# Substitutions in a minibinder against protein polybromo-1

Target, protein polybromo-1: MHHHHHHSSGVDLGTENLYFQSMSGISPKKSKYMTPMQQKLNEVYEAVKNYTDKRGRRLSAIFLRLPSRSELPDYYLTIKKPMDMEKIRSHMMANKYQDIDSMVEDFVMMFNNACTYNEPESLIYKDALVLHKVLLETRRDLEGD

Starting binder: PIPRDFPFLIKFYQATLRRLLRVEAARENSDDDDESEELDEKIRELREQLRDMRMMIREYMAQ

This is the structural model for those sequences.
Amino acid sequence: MHHHHHHSSGVDLGTENLYFQSMSGISPKKSKYMTPMQQKLNEVYEAVKNYTDKRGRRLSAIFLRLPSRSELPDYYLTIKKPMDMEKIRSHMMANKYQDIDSMVEDFVMMFNNACTYNEPESLIYKDALVLHKVLLETRRDLEGD
Amino acid sequence: PIPRDFPFLIKFYQATLRRLLRVEAARENSDDDDESEELDEKIRELREQLRDMRMMIREYMAQ
């Protein structure tokens, strides 16, 4: 079912591009594998992103990207340090996290924001608590490795 | 009365839907295979996000 089209001169875009986009922001012109630190960062990120409840819902969906300031003006007046997983992912892909704790701090900020803005009875608040536990369990498990 | 975070959830859904429509338009106009593959992956991710948000919306409506 695949159709061979030879020659993308100078770039193997189908395979190399997919690999680099999923793992880091590093240019495809470097053949590169993740360091042990980058692997741990990615594992923590993916654990939160992919966590799925018993009904098949990924809890992370509402945390991936905040609507804009024009779409949520009151949110941005209330929350002083907005954070979403797209920002965390971009920081990770740019190799700007020096340790796991720095990434955990950004996730915790994101979950605290959700719990500040939303009421304890809300689904968003409850989802933030579940994902916070997933985050901490994943970090603890990686420390034991 | 409706929970206070329901209008907030609807804003997330609408913003995500607007983003999907923009990416789908970009995909329709794409001539580059690598760009098209990236856009297809983004479309898939956005559709999954919307699916998960619809599940949340259904939970509110099942009250």

All structures and binding effects described here are predicted by computation, and none has been measured.

## Trial 1: R4Y, A15L and Y60D

With R4Y, A15L and Y60D, the binder ranks worse than the starting design, which serves as the template, the best design so far. L15 reaches target E71 as well as P67, but D60 loses the tyrosine's hydrogen bond to the target's L123 backbone. The binder shifts, and its F8 leaves target Y75 and N118.

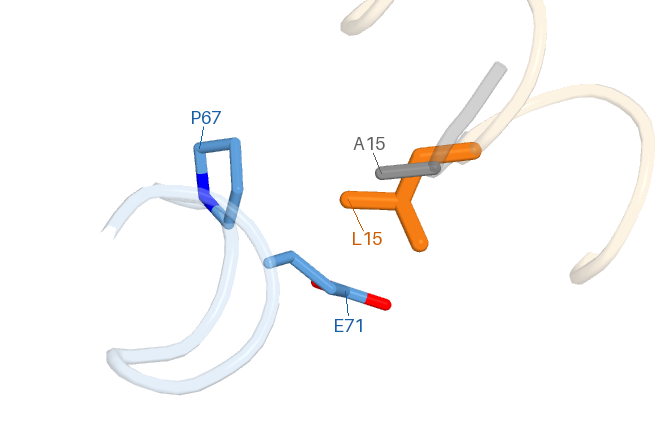
A15L beside target P67 and E71, with the old side chain gray, the new one orange and target residues blue. Here and below, any dashes link polar atoms that lie close in one sampled model; the description keeps to bonds found in a majority of the models.

## Trial 2: F8S, R19E and D52W

The combination of F8S, R19E and D52W is predicted to bind far worse. The model cannot place this variant reliably. In the template, F8 sits among target L72, Y75, Y117, N118 and I124, while R19 and D52 form salt bridges with target E86 and R58. Any of these could be the costly loss.

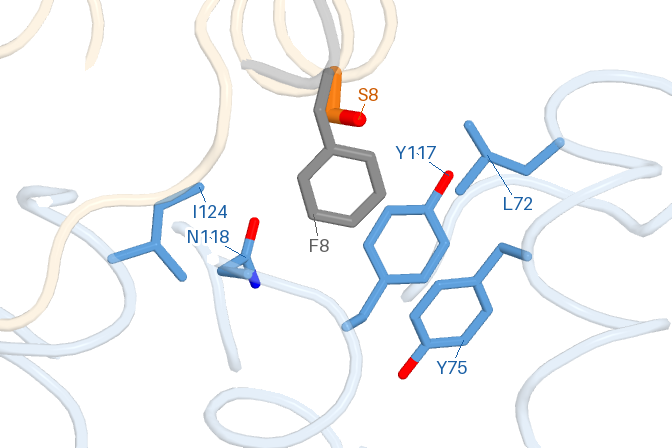
F8S, with the variant overlaid on the earlier pose, among target L72, Y75, Y117, N118 and I124.

## Trial 3: Y60F

Y60F scores about level with the template and is not kept. Removing the hydroxyl ends this second-helix residue's hydrogen bond and steady contact with target L123, so both appear dispensable.

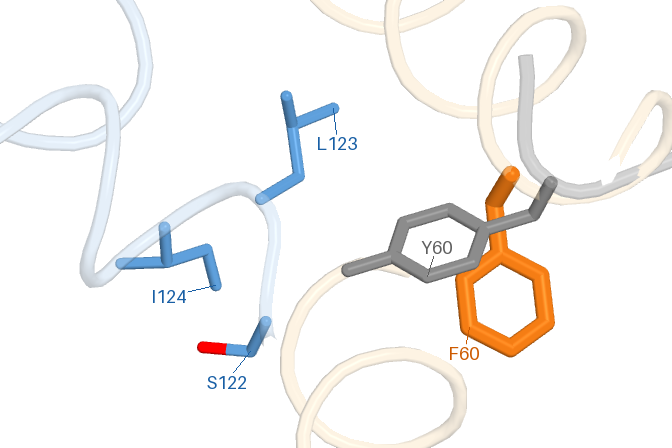
Y60F near target S122, L123 and I124.

## Trial 4: D34S

D34S leaves predicted binding essentially unchanged and is set aside. Neither side chain at this second-helix position makes lasting contact with the target.

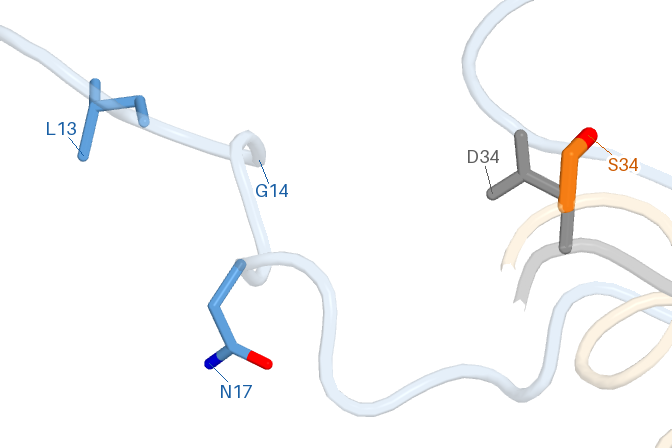
D34S with target L13, G14 and N17.

## Trial 5: R4P, A15L and R18F

Together, R4P, A15L and R18F are expected to hurt greatly. P4 touches target E119, and L15 again reaches E71. F18, being uncharged, cannot keep the arginine's salt bridge to E71, a plausible but unisolated part of the decline.

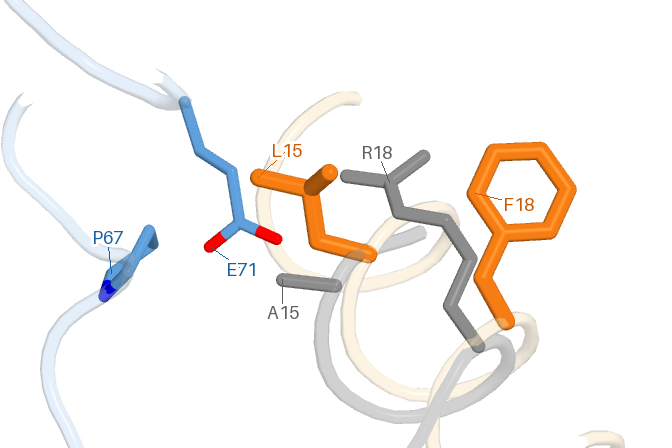
A15L and R18F beside target P67 and E71.

## Trial 6: A15L

A15L alone ranks worse. The leucine, in the first helix, adds target E71 to the alanine's contact with P67, while binder F8 loses target N118. All three variants carrying it fall behind, suggesting that a larger greasy group fits poorly beside this acidic residue.

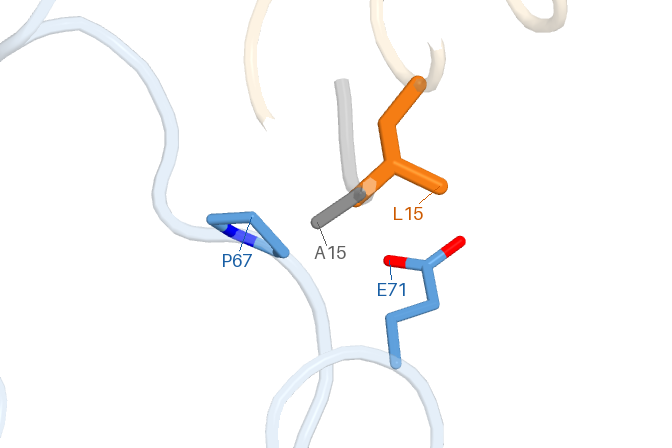
A15L next to target P67 and E71.

## Trial 7: F8Y, R19K and E45Y

A binder bearing F8Y, R19K and E45Y is much less likely to bind, by the model. The pose moves, and Y8 retains only target L72 and I124, perhaps because its hydroxyl is awkward to bury. K19 remains near the like-charged target R65, and Y45 trades a salt bridge with target K49 for packing against F20, K49 and L64.

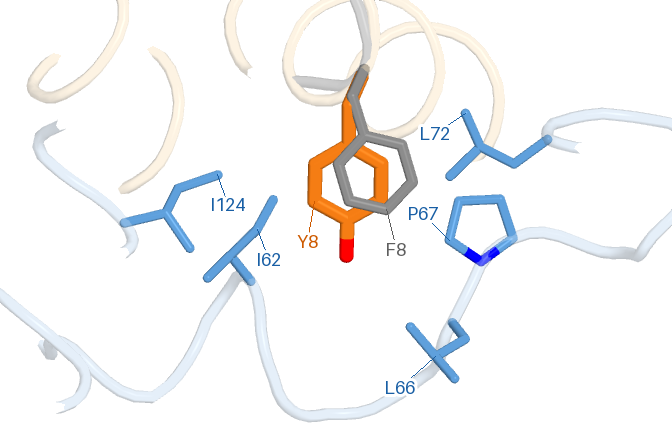
F8Y, with the old binder overlaid on the new pose, among target I62, L66, P67, L72 and I124.

## Trial 8: K11I, D34Q and E37W

K11I, D34Q and E37W make little difference to the ranking, so the template stands. In a shifted pose, I11 adds target P67 to the lysine's contact with L72. Binder positions 34 and 37 stay clear of the interface.

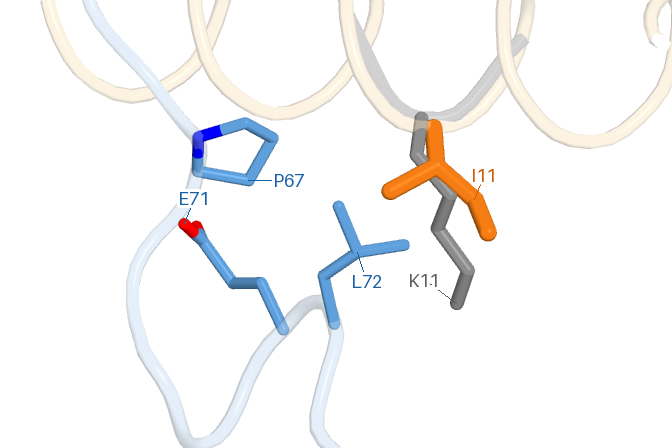
K11I with target P67, E71 and L72.

## Trial 9: M53L

M53L is predicted to bind better and becomes the template. Leucine rests against target A61 and I62 just as methionine did, but its branched, less flexible side chain may fit this nonpolar patch more snugly. Binder F8 gains target I62 while losing N118, and binder R4 and D5 pick up Y117 and N118, respectively.

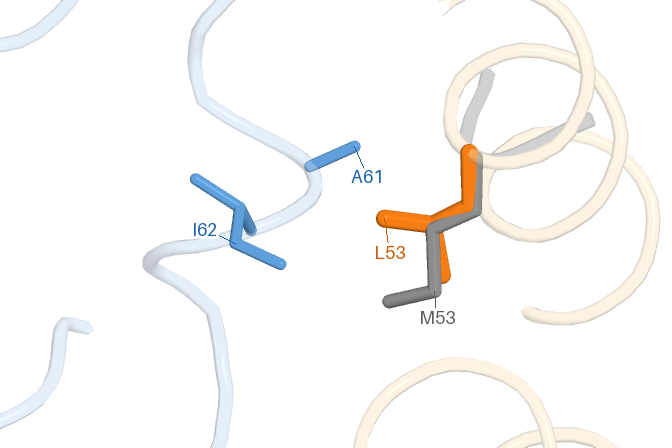
M53L against target A61 and I62.

## Trial 10: R19H

R19H scores below the new template. Histidine replaces a like-charge encounter with target R65 by a hydrogen bond, which looks favorable. Binder R22 now approaches R65, however, so the repulsion may simply have moved.

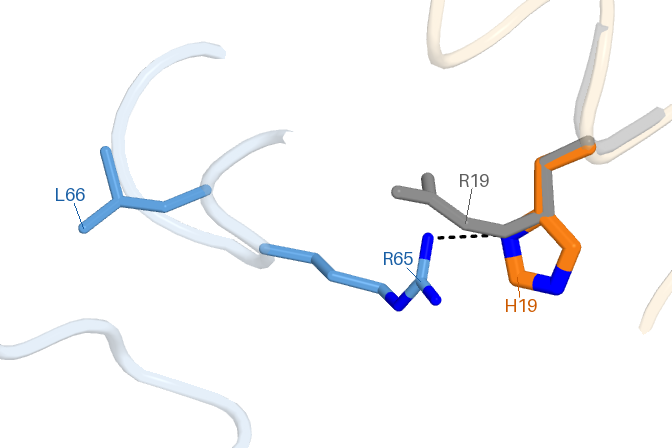
R19H beside target R65 and L66.

## Trial 11: K11I

On its own, K11I is expected to hurt. Isoleucine keeps target L72 and adds E71, putting a hydrocarbon where lysine offered a complementary charge, and binder F8 loses target L66. The same substitution was tolerated in trial 8, so its cost seems to depend on context.

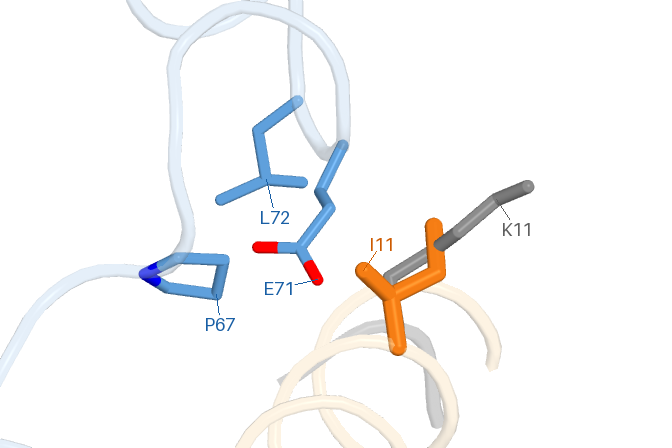
K11I near target P67, E71 and L72.

## Trial 12: R19H, N29A and Q49K

The variant with R19H, N29A and Q49K ranks far worse. H19 loses hold of the target, and position 29 has no stable contact before or after. K49 of the binder still lies against target A61 and L64 but lacks the glutamine's hydrogen bond to the A61 backbone. Its positive charge may also be unwelcome near target R58.

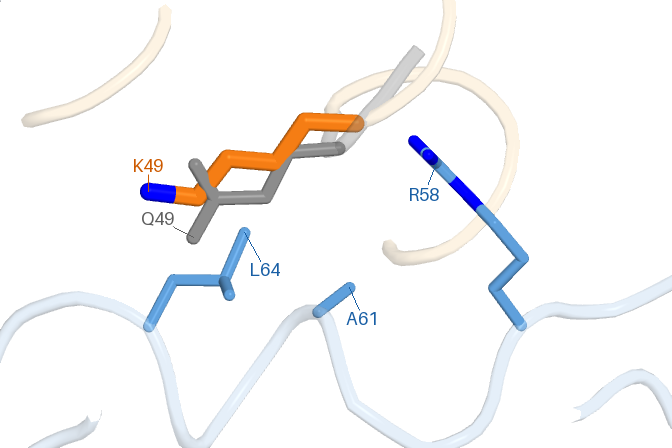
Q49K with target R58, A61 and L64.

## Trial 13: F12E

F12E is predicted to bind worse. The first-helix phenylalanine covers target I62, R65 and P67, whereas glutamate reaches only I62, and binder F8 and K11 take up contact with P67. A charged group probably suits this largely nonpolar surface poorly.

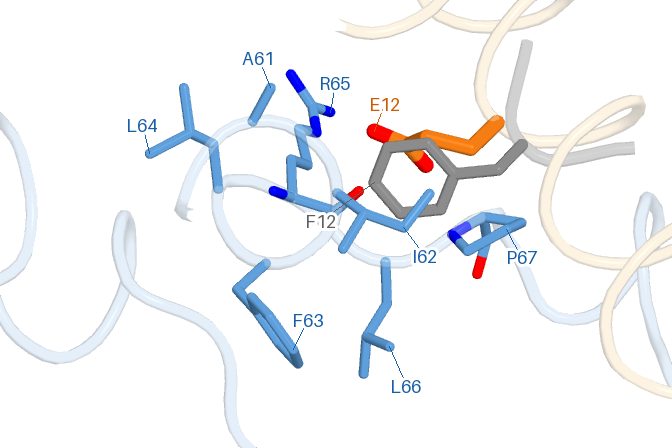
F12E beside the target stretch from A61 to P67.

## Trial 14: D5S, F12T and D34E

D5S, F12T and D34E score above the template, and all three are carried forward. Unlike the aspartate, S5 hydrogen-bonds to target E119 through both backbone and side chain, plausibly helped by the removal of a negative charge. T12 keeps only target I62, as E12 did, but is uncharged, and E34 stays off the interface. No trial separates their contributions.

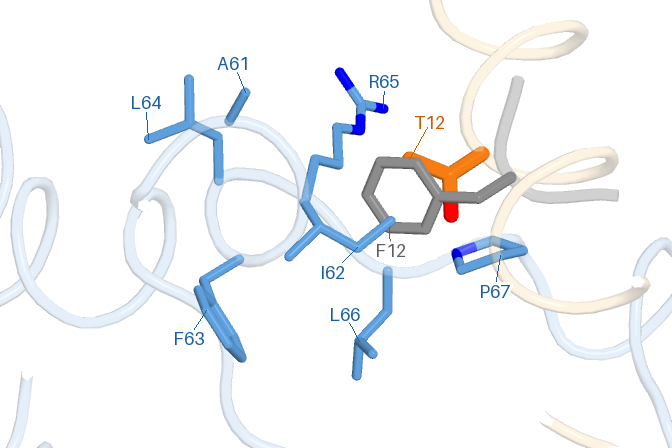
F12T beside target residues A61 through P67.

## Trial 15: R4V, S5H and M56E

With R4V, S5H and M56E, the model finds the binder less likely to bind. V4 loses the arginine's hydrogen bonds to the backbone of target T116 and Y117, while H5 preserves the bonds to E119. E56 gains a salt bridge with target R57 but gives up I62 and approaches the acidic D127, possibly a poor exchange.

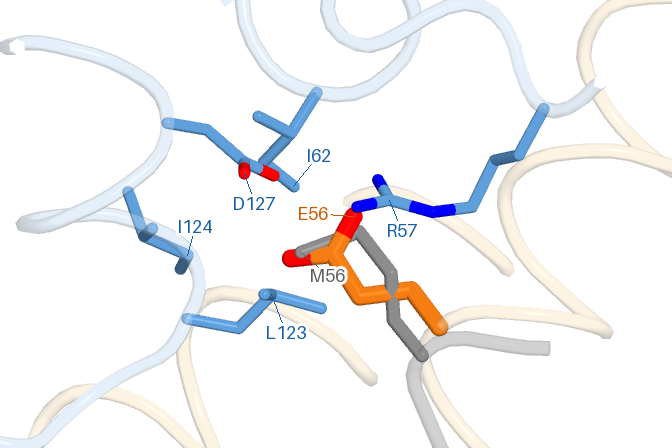
M56E among target R57, I62, L123, I124 and D127.

## Trial 16: F8W

F8W ranks about even with the template and is not adopted. Tryptophan keeps all the phenylalanine's neighbors and adds target A114 and N118, while binder S5 loses its backbone hydrogen bond to target E119. The pocket appears to accept a larger ring without rewarding it.

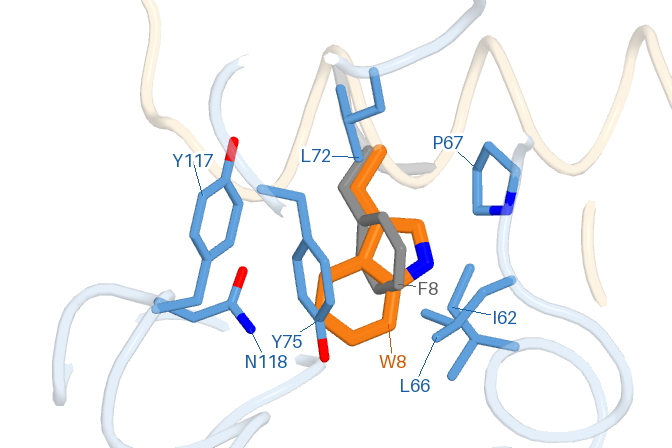
F8W among target I62, L66, P67, L72, Y75, Y117 and N118.

## Trial 17: R4Y, T12W and Q49I

R4Y, T12W and Q49I are predicted to bind far worse. W12 spreads from target I62 onto L66 and P67, the binder shifts, and its F8 loses I62. Y4 comes away from the target, S5 loses its backbone bond to target E119, and I49 cannot hydrogen-bond to the target's A61 backbone. The tryptophan may crowd the pocket, though its effect is not isolated.

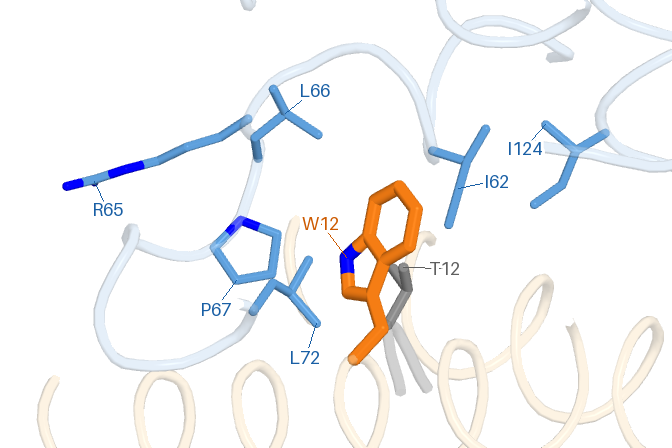
T12W with target I62, R65, L66, P67, L72 and I124.

## Trial 18: R4S, E48K and R51E

R4S, E48K and R51E score about the same as the template, which is retained. S4 loses the bonds to target T116 and Y117 but keeps its backbone bond to E119. K48 forfeits the salt bridge with target R58 and takes over the hydrogen bond to target G56 from position 51, which may compensate.

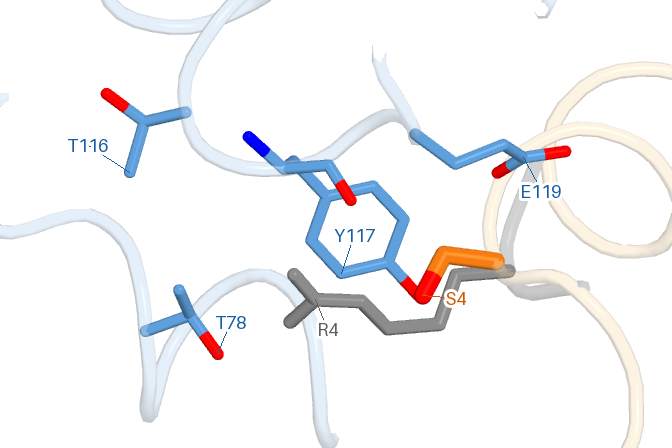
R4S near target T78, T116, Y117 and E119.

## The final design

The best design is that of trial 14, carrying D5S, F12T, D34E and M53L. It ranks far better than the start, and its interface is predicted with confidence.

Final binder: PIPRSFPFLIKTYQATLRRLLRVEAARENSDDDEESEELDEKIRELREQLRDLRMMIREYMAQ

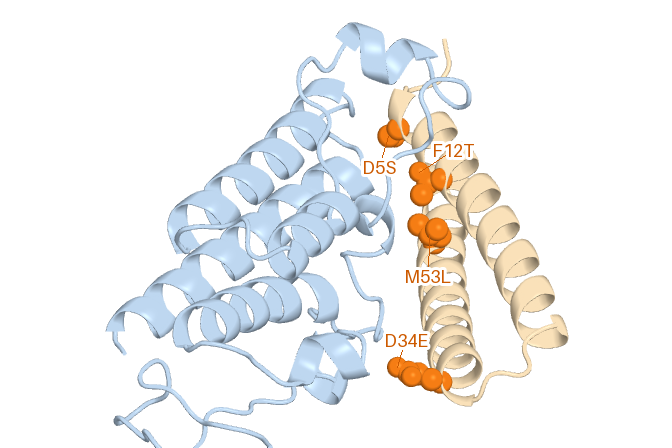
The final complex, with the target pale blue, the binder pale orange and side chains that differ from the start as orange spheres.

## What the target wants from a binder

In the first helix, the predictions favor phenylalanine or tryptophan at position 8, filling the target pocket lined by I62, L66, P67, L72, Y75, Y117 and I124. Positions 4 and 5 hold target E119 through hydrogen bonds, with a small neutral serine at 5 in the best design. Position 12 accommodates phenylalanine or threonine, and 15 does better as alanine. K11, R18 and R19 are worth retaining, R18 pairing with target E71.

In the second helix, leucine at 53, against target A61 and I62, is the only substitution predicted to help by itself. The favored design also keeps methionine at 56 against target I62 and L123, glutamine at 49 bonded to the A61 backbone, and aspartate at 52 paired with R58, although these positions were varied only in combinations. Position 34 and the hydroxyl at 60 appear to matter little.

The predictions argue against glutamate at 12, leucine at 15 and histidine at 19. More tentatively, they disfavor serine or tyrosine at 8, tryptophan at 12, and giving up the polar contacts of 18, 49 and 52. Added contacts alone do not reliably improve predicted binding.